# Designing an antibody Fv against a trigger factor domain

An arginine, long and positively charged, sits beside a methionine in a loop of the FKBP-type PPIase domain of *Synechococcus* sp. trigger factor. That domain is the target, and the binder is an antibody Fv. All structures and outcomes here are computed predictions of binding, with nothing measured.

Target sequence: GDVAVVSFSGVFSDDKSAIEGGSANGLDVELEEGRMISGFVEGVVGMKPGDKKDVDCQFPDDYPEETCRGRKALFSISLDELKGRELP

Starting design: VH: QVQLQQSGPGLVKPSQTLSLTCGISGDSLTSSPSTANWLRQSPSRGLEWLGRTYPYSPGSNDYAVSMKSRITINPDTSRNQFSLQLNSVTPEDTAVYYCARMDILSKDEAPNSLHVWGRGTLVTVSS VL: QSVLTQPPSASGTPGQRVTISCSGSSSNIGRNTVNWYQQVPGKPPKLLIYYNNKRPSGVSDRFSGSKSGTSASLAISGLQSEDEADYYCEARDSSLKGYVFGGGTKLTVL

Backbone model:
Amino acid sequence: GDVAVVSFSGVFSDDKSAIEGGSANGLDVELEEGRMISGFVEGVVGMKPGDKKDVDCQFPDDYPEETCRGRKALFSISLDELKGRELP
Amino acid sequence: QVQLQQSGPGLVKPSQTLSLTCGISGDSLTSSPSTANWLRQSPSRGLEWLGRTYPYSPGSNDYAVSMKSRITINPDTSRNQFSLQLNSVTPEDTAVYYCARMDILSKDEAPNSLHVWGRGTLVTVSS
Amino acid sequence: QSVLTQPPSASGTPGQRVTISCSGSSSNIGRNTVNWYQQVPGKPPKLLIYYNNKRPSGVSDRFSGSKSGTSASLAISGLQSEDEADYYCEARDSSLKGYVFGGGTKLTVL
């Protein structure tokens, strides 16, 4: 599938604290369900390069890290580039 | 298949800096929210996690408390590599050193587990 | 000294079930999930169990994990000679903000 190059910063929705490892500059993300926590890939689909969007995300109730487990998150996402689509 | 290839000298003198490099093949260092980790294993100390870097998040590193004063882990995304530097080594730093990857922020991919390991590099600290 | 405590050895005969314990504290196993690794001599560790009880693709269903309170257990059913290896438990420790391992258990198949 397609790959998005994104930059983002994430906070927990309840207290706005920063998510450990939750910011990125130019990260390649496969646009496939399950590769990221719920909401992330869904929020990126339909964005165009240069777009910025706040995306609501959800950590699974059984997420391994206690500080994230079951919590809602807000990711500010910038789409830098789309890969995996060939130009004519 | 993602593979990690380690390189670096196997012999280091006391008080010098141990330097190792881990190259990634079959995937990019920044192709997922993955952390790049270093670990070591010795008969006396067993298996120890030394620290990690977040290649996709420059300046973000986590180091074991015991190692913080001596350790640096750096990504080199242009070379698809990451490095370990351990300063002021003593014979107690003799171990097999491993690089490894851990995915985070994932719904379905064994998050927070070390699912890919390098083959290991024996480093001996001796005069 | 390892932060997580495992018995140094375990043994069984082919076909038997063996369990390996892992004891931690409220800052690690009590709050965070447990991973298990298998290490065959001369090779790096290999992920065997993650998320307390889940198996990666390619790991036999003879391996199972569980967690209760501050302790975890790895069970191997239908023991085979190739199960002879070292086994390590691992968890994040929230106080240390890092990952801690057990001292390892050497499994011998008699």
């Amino acid at each position: 599938g397609d790959v998005a190059v994104v930059s983002f910063s994430g906070v927990f929705s309840d207290d706005k604290s920063a998510i450990e490892g939750g910011s990125a500059n130019g990260l390649d993300v496969e646009l496939e369900e399950g590769r990221m926590i719920s909401g992330f890939v869904e929020g990126v689909v339909g964005m165009k390069p240069g777009d910025k969007k706040d995306v609501d995300c959800q950590f699974p109730d059984d997420y391994p890290e206690e500080t994230c487990r079951g919590r809602k998150a807000l990711f500010s996402i910038s789409l830098d580039e789309l890969k995996g689509r060939e130009l004519p | 298949q993602v593979q990690l290839q380690q390189s670096g000298p196997g012999l280091v003198k006391p008080s010098q800096t141990l330097s190792l490099t881990c190259g990634i093949s079959g995937d990019s260092l920044t192709s997922s929210p993955s952390t790049a980790n270093w670990l070591r294993q010795s008969p006396s100390r067993g298996l120890e996690w030394l620290g990690r870097t977040y290649p996709y998040s420059p300046g973000s590193n986590d180091y074991a408390v015991s190692m913080k004063s001596r350790i640096t882990i750096n990504p080199d995304t242009s070379r698809n590599q990451f490095s370990l530097q351990l300063n002021s080594v003593t014979p107690e730093d003799t171990a097999v050193y491993y690089c490894a990857r851990m995915d985070i922020l994932s719904k379905d991919e064994a998050p927070n587990s070390l699912h890919v390991w390098g083959r290991g590099t024996l480093v001996t600290v001796s005069s | 000294q390892s932060v997580l405590t495992q018995p140094p050895s375990a043994s069984g005969t082919p076909g038997q079930r063996v369990t390996i314990s892992c004891s931690g504290s409220s800052s690690n196993i009590g709050r965070n999930t447990v991973n298990w690794y298998q290490q065959v001599p001369g090779k790096p560790p290999k992920l065997l169990i993650y998320y307390n009880n889940k198996r990666p693709s390619g790991v036999s269903d003879r391996f199972s994990g569980s967690k209760s309170g501050t302790s975890a257990s790895l069970a191997i059913s239908g023991l085979q000679s190739e199960d002879e290896a070292d086994y390590y438990c691992e968890a994040r420790d929230s106080s240390l903000k890092g990952y801690v391992f057990g001292g390892g258990t050497k499994l011998t198949v008699l």

Numbering is sequential along each chain. Binder residues carry VH or VL, and unprefixed residues are the target's. Each trial is compared with the working design, the best so far.

## CDR-H2 and its neighbors

What does VH R52K+S57Y do, given that VH Arg52 forms a salt bridge with Glu20 and VH Ser57 hydrogen-bonds to Ser23? Predicted affinity decreases sharply, and no reliable pose emerges. Lysine keeps the charge but has less reach, while tyrosine may crowd the serine's niche. Either could be responsible.

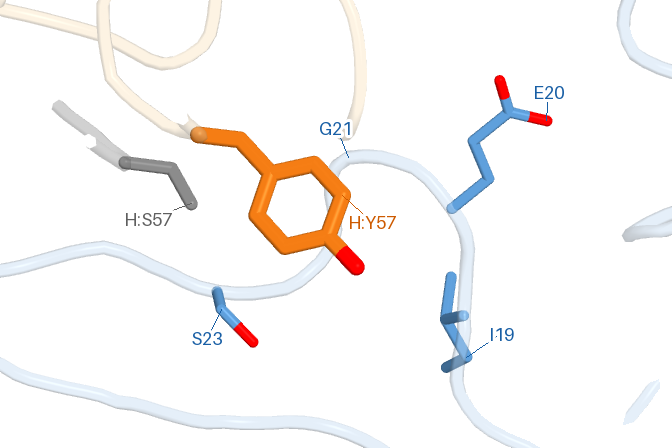
VH S57Y near Glu20, Gly21 and Ser23, with the old side chain gray, the new one orange and target residues blue. The close-ups each come from a single predicted structure, whose polar contacts are dashed; the discussion ignores those that don't recur across predictions.

How does VH Y54T+L105Q+N112I fare? VH Tyr54 contacts Glu20 and Gly21, VH Leu105 lies against Phe59 and bonds to the Ile37 backbone, and VH Asn112 rests on Pro64. The variant ranks lower, with its placement uncertain. Losing an aromatic ring or putting a polar amide against Phe59 could each cost packing.

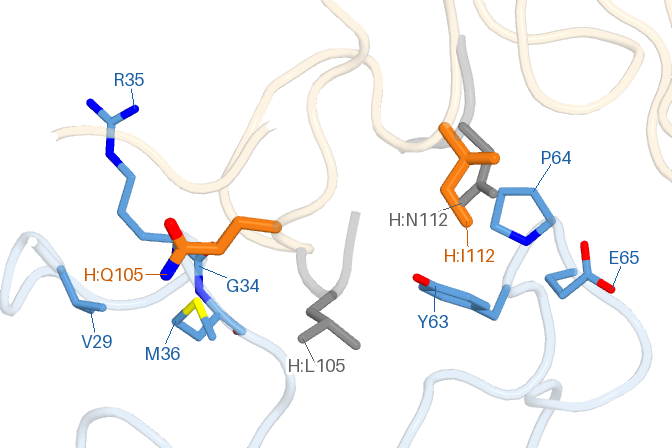
VH L105Q+N112I overlaid on the earlier pose, with Met36, Tyr63 and Pro64.

## CDR-H3 along the Arg35 loop

VH Ser106 only grazes Gly34 through Ile37 and Tyr63. Does VH S106T matter? The ranking is essentially unchanged, so serine stays. Threonine packs against Arg35 and VH Asp103 gains a salt bridge to it, but backbone bonds to Gly34 disappear, perhaps cancelling the gain.

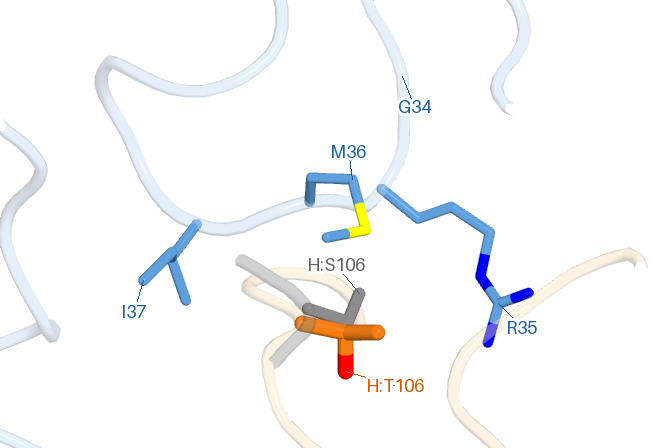
VH S106T beside Gly34, Arg35, Met36 and Ile37.

What if that lightly engaged serine takes a charge, as in VH S106D? The calculation strongly disfavors it and gives no dependable pose. Despite the nearby Arg35, a carboxylate here may lose its water without finding a suitable partner.

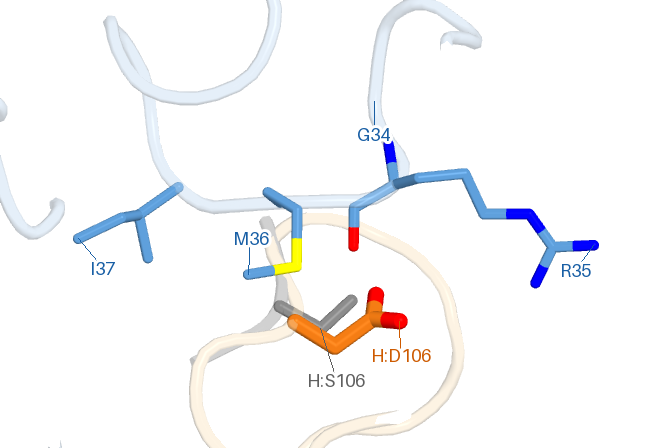
VH S106D near Gly34, Arg35, Met36 and Ile37.

What follows from VH S57P+D108M with VL Y51N? VH Ser57 bonds to Ser23, VH Asp108 meets Gly34, and VL Tyr51 covers Asp62, Tyr63 and Pro64. This variant underperforms badly in silico and cannot be placed with confidence. Removing a hydroxyl and a broad aromatic contact plausibly hurts, though the mutations cannot be separated.

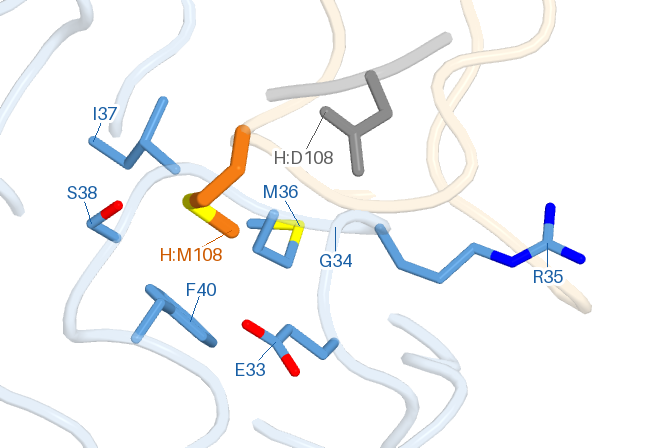
VH D108M overlaid on the earlier pose, near Gly34, Arg35 and Met36.

## The surface around Met36

VH Ser32 just brushes Leu27 and Asp28. What happens with VH S32F? Predicted affinity increases, and this becomes the working design. The ring settles against Met36 and Arg35, probably covering nonpolar surface that serine cannot reach. CDR-H3 also trades backbone bonds with Gly34 for bonds with Arg35.

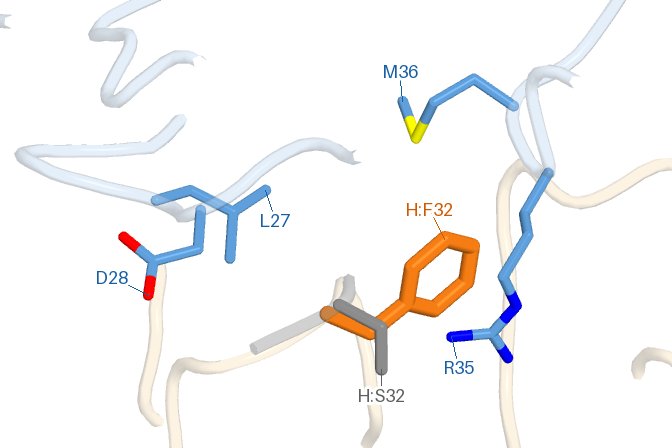
VH S32F among Leu27, Asp28, Arg35 and Met36.

Now VH Ser106 bonds to the Arg35 backbone, while VH Glu109 has no lasting contact. How does VH S106T+E109P compare? It ranks higher, and both mutations are kept. Threonine packs on Arg35, and VH Phe32 shifts toward Phe8 and Leu27. Proline makes no stable contact but may stiffen the loop. Threonine alone was neutral in an earlier background, which hints at a role for proline without proving it.

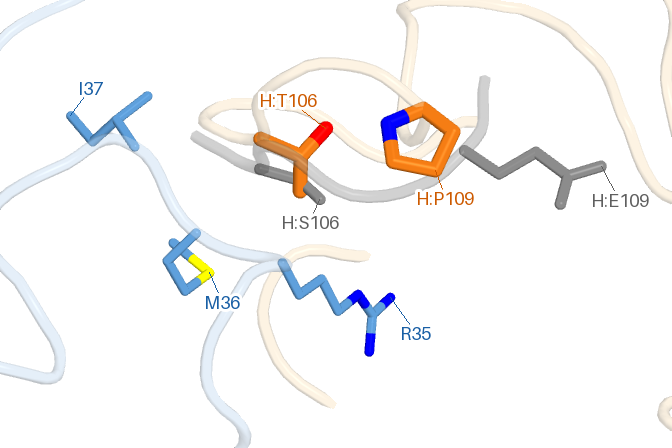
VH S106T+E109P with Arg35, Met36 and Ile37.

VH Lys107 touches Gly34, Met36 and Pro60 and shares a backbone hydrogen bond with Arg35. What is the effect of VH K107P? It is expected to reduce affinity greatly. Proline packs on Met36 and Ile37, but that backbone bond is gone, as is the VH Asp103 salt bridge to Arg35. In this version of the loop, its rigid ring may disturb the fit.

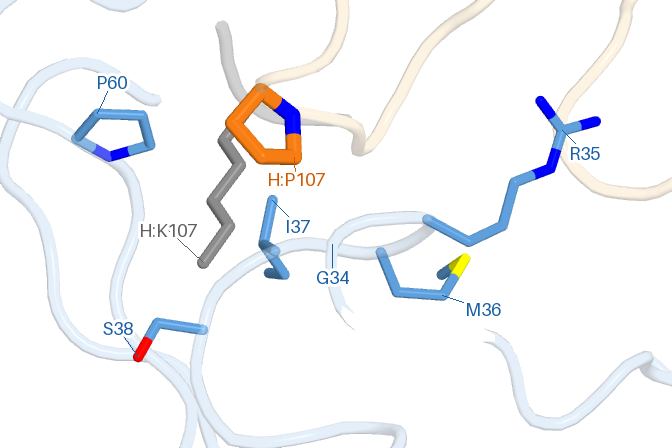
VH K107P beside Gly34, Arg35, Met36, Ile37 and Pro60.

## The Pro64 loop and nearby contacts

VH Asn112 and VL Thr33 both rest on Pro64, the threonine adding a backbone bond. How does VH N112D with VL T33I do? The pair is disfavored by the calculation. Both still touch Pro64, but the backbone bond is lost and the aspartate lies near Glu65. Repulsion between those acids is a plausible contributor.

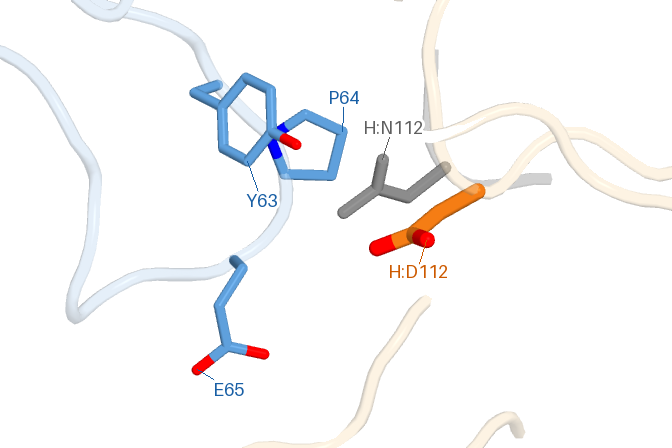
VH N112D next to Tyr63, Pro64 and Glu65.

What about VH P111L, where the proline scarcely reaches Pro64? It outperforms the working design in silico and replaces it. Leucine has no persistent target contact, so the benefit is presumably indirect. Elsewhere, VH Asp27 takes over from VH Asp103 in pairing with Arg35, and VH Phe32 moves back against that arginine.

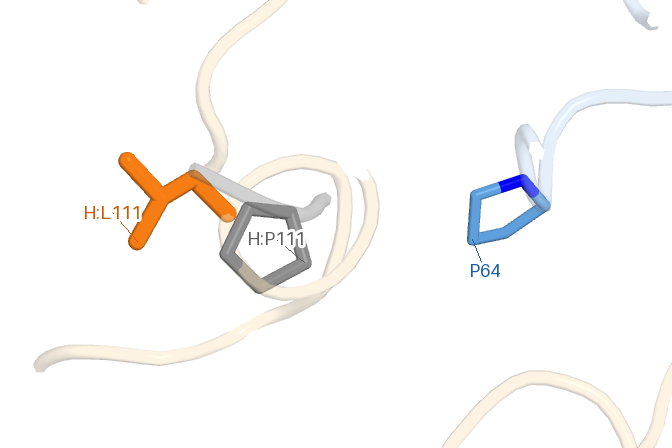
VH P111L near Pro64.

VH Phe32 now lies on Arg35 and Met36, VH Pro33 on Leu27 and Met36, and VH Pro109 on Pro60 and Asp62. What does VH F32W+P33L+P109H bring? It ranks far lower, with no trustworthy pose. A larger ring may not fit, and replacing the prolines may loosen both loops.

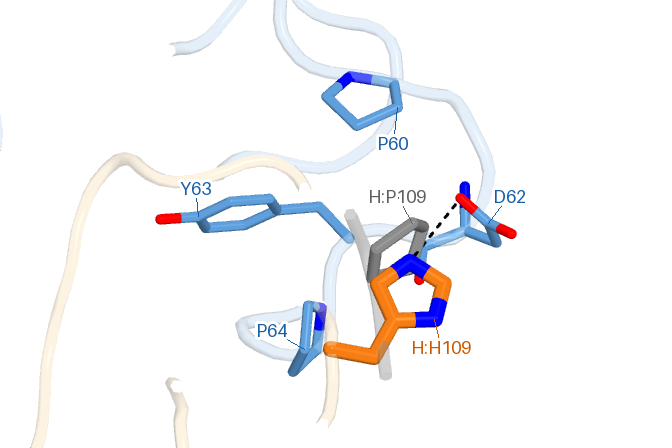
VH P109H near Pro60, Asp62, Tyr63 and Pro64.

## Across the heavy-chain loops

What comes of VH D27Y+Y56F+D103N? VH Asp27 pairs with Arg35, VH Tyr56 packs on Gly21 and bonds to its backbone, and VH Asp103 hardly touches Tyr63. Predicted affinity holds about level, and the mutations are not kept. The new tyrosine and asparagine make no steady contact, while phenylalanine lies along Ser23, Ala24 and Leu27. That packing and a new VL Arg31 salt bridge to Glu66 may offset the lost polar bonds.

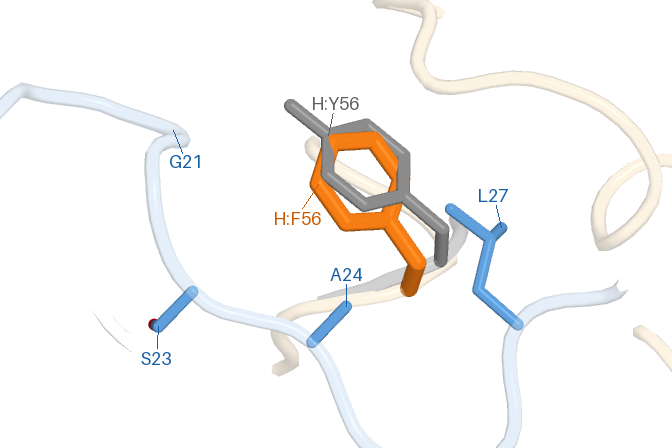
VH Y56F with Gly21, Ser23, Ala24 and Leu27.

How does VH L29I+K107P+L114F perform? Neither leucine holds the target, whereas VH Lys107 runs along Gly34 through Ile37, bonding to the backbone. The combination is favored by the calculation and carried forward. Proline packs on Gly34, Arg35 and Met36, VH Ser31 bonds to Arg35, and VH Phe32 regains Phe8 and Leu27. The new isoleucine and phenylalanine stay off the target. Since VH K107P alone fared so poorly before, they or the intervening VH P111L may reshape the loops to accommodate it.

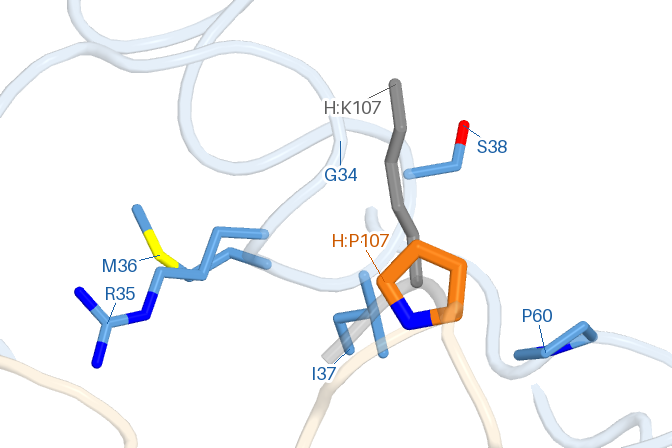
VH K107P alongside Gly34, Arg35, Met36 and Ile37.

VH Ile104 leans on Gly21. Does VH I104V change anything? The two rank about equally, and isoleucine is retained. Valine loses Gly21 and only skims Tyr63, suggesting that the Gly21 contact contributes little.

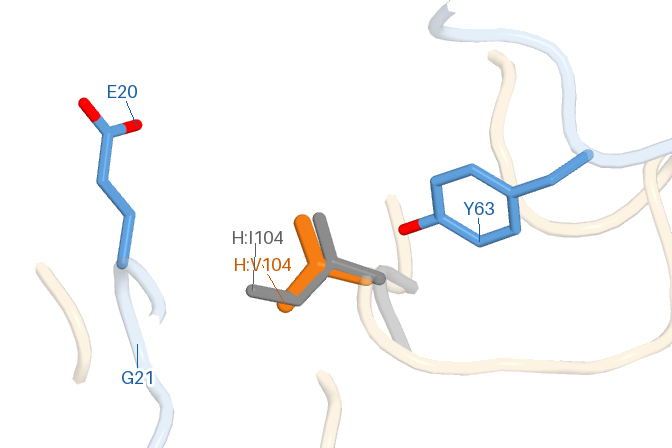
VH I104V near Glu20, Gly21 and Tyr63.

## Around Arg35 and the light-chain edge

VH Ser31 hydrogen-bonds to Arg35, so what does VH S31R do? The prediction hardly moves, and serine remains. The new arginine packs against Arg35, which may compensate for the like charges and the missing bond.

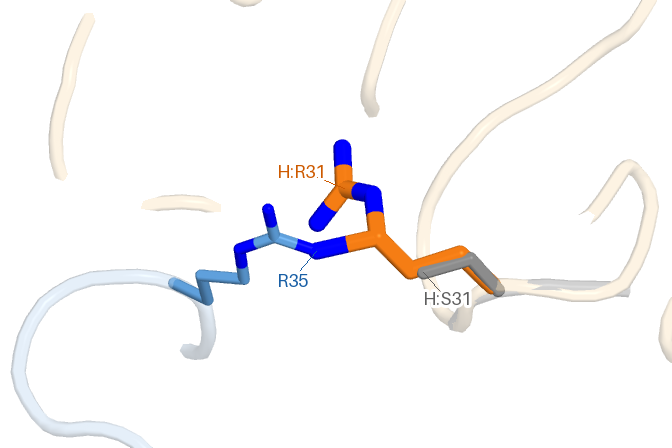
VH S31R beside Arg35.

And VH T106K, which replaces a threonine bonded to the Arg35 backbone? Predicted affinity decreases steeply. Lysine makes only glancing contact with Arg35, Ile37 and Tyr63, and the VH Asp27 salt bridge is lost too. Taken with the aspartate result, this suggests the position needs a small, uncharged side chain.

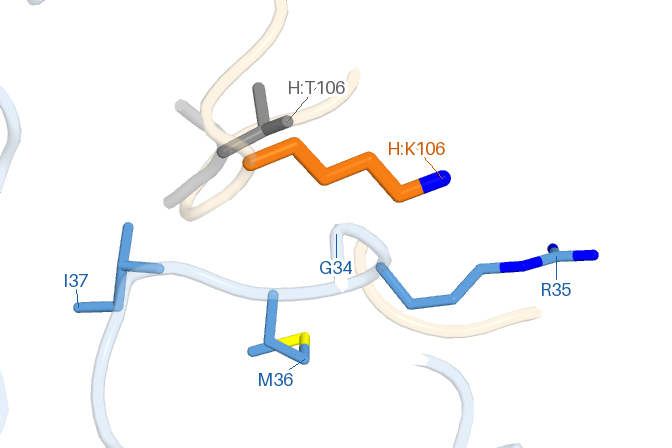
VH T106K near Gly34, Arg35, Met36 and Ile37.

In the working design, VH Asp103 again forms a salt bridge with Arg35. How does VH D103Y compare? It underperforms in silico. Tyrosine packs against Arg35, but the charge pair and a hydrogen bond from VH Ser34 are lost. The acid seems to matter when it engages Arg35, which it did not when asparagine was tolerated.

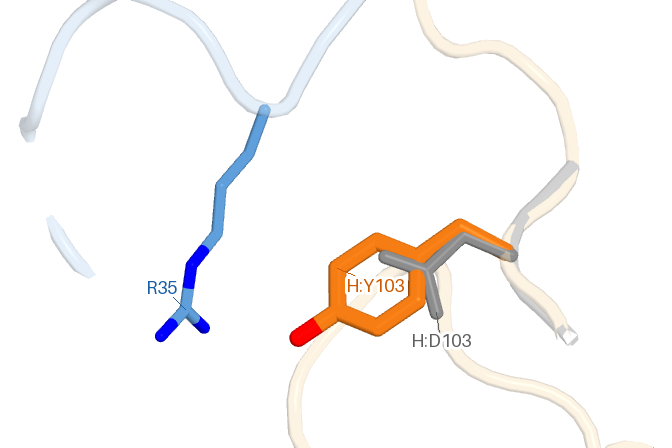
VH D103Y beside Arg35.

What happens with VH D103G and VL N32V+T33S? VH Asp103 pairs with Arg35, VL Asn32 bonds to the Glu66 backbone, and VL Thr33 holds Pro64. The set is expected to reduce affinity substantially, and the pose shifts. Glycine makes no steady contact, valine packs on Pro64, and serine bonds to the Asp62 backbone. VH Asp27 and VH Ser31 also release Arg35, so weakening separate anchors together probably lets the Fv slide.

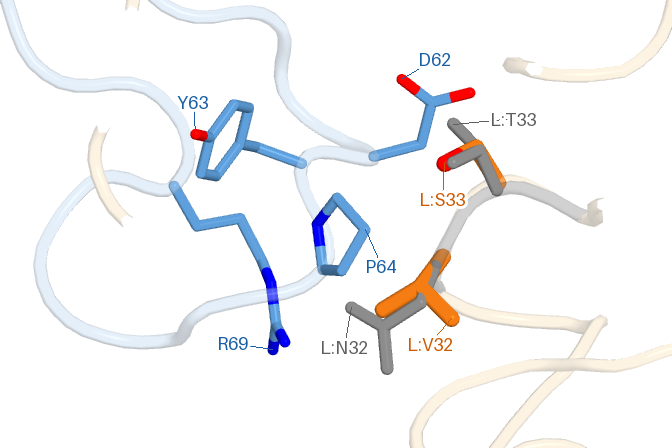
VL N32V+T33S near Asp62, Tyr63, Pro64 and Arg69, with the old binder overlaid on the new pose.

## What this target wants

The best design carries VH L29I+S32F+S106T+K107P+E109P+P111L+L114F. It ranks far higher than the start, with a confidently predicted interface.

Final design: VH: QVQLQQSGPGLVKPSQTLSLTCGISGDSITSFPSTANWLRQSPSRGLEWLGRTYPYSPGSNDYAVSMKSRITINPDTSRNQFSLQLNSVTPEDTAVYYCARMDILTPDPALNSFHVWGRGTLVTVSS VL: QSVLTQPPSASGTPGQRVTISCSGSSSNIGRNTVNWYQQVPGKPPKLLIYYNNKRPSGVSDRFSGSKSGTSASLAISGLQSEDEADYYCEARDSSLKGYVFGGGTKLTVL

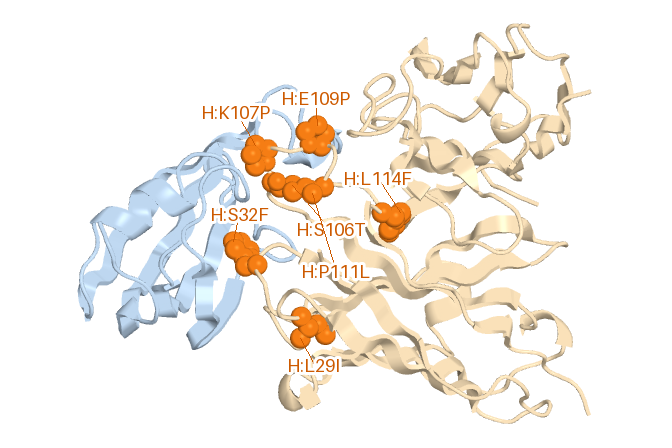
The final complex, with the target pale blue, the binder pale orange and side chains that differ from the start as orange spheres.

The predictions favor surrounding Arg35 with acids and hydroxyls, from VH Asp27, VH Asp103, VH Ser31 and VH Ser34, although positions 27 and 31 appear more forgiving. They favor phenylalanine at VH 32, against Phe8, Leu27, Met36 and Phe40, and serine or threonine at VH 106. Prolines at VH 107 and 109 and leucine at VH 111 belong to the preferred CDR-H3, but the proline at 107 depends on its surroundings.

The modelled interface also rests on VH Leu105 against Phe59, VH Ser57 at Ser23 and VH Tyr54 at Glu20 and Gly21. Along Asp62 to Glu66 it uses VL Tyr51, VL Asn32 and VL Thr33, with VL Arg92 and VL Arg31 pairing with the glutamates. None of these was tested alone.

The calculations argue against either charge at VH 106 and against giving up an engaged VH Asp103 salt bridge. Less certainly, they disfavor an acid beside Glu65 and extra bulk at VH 32, 33 or 57.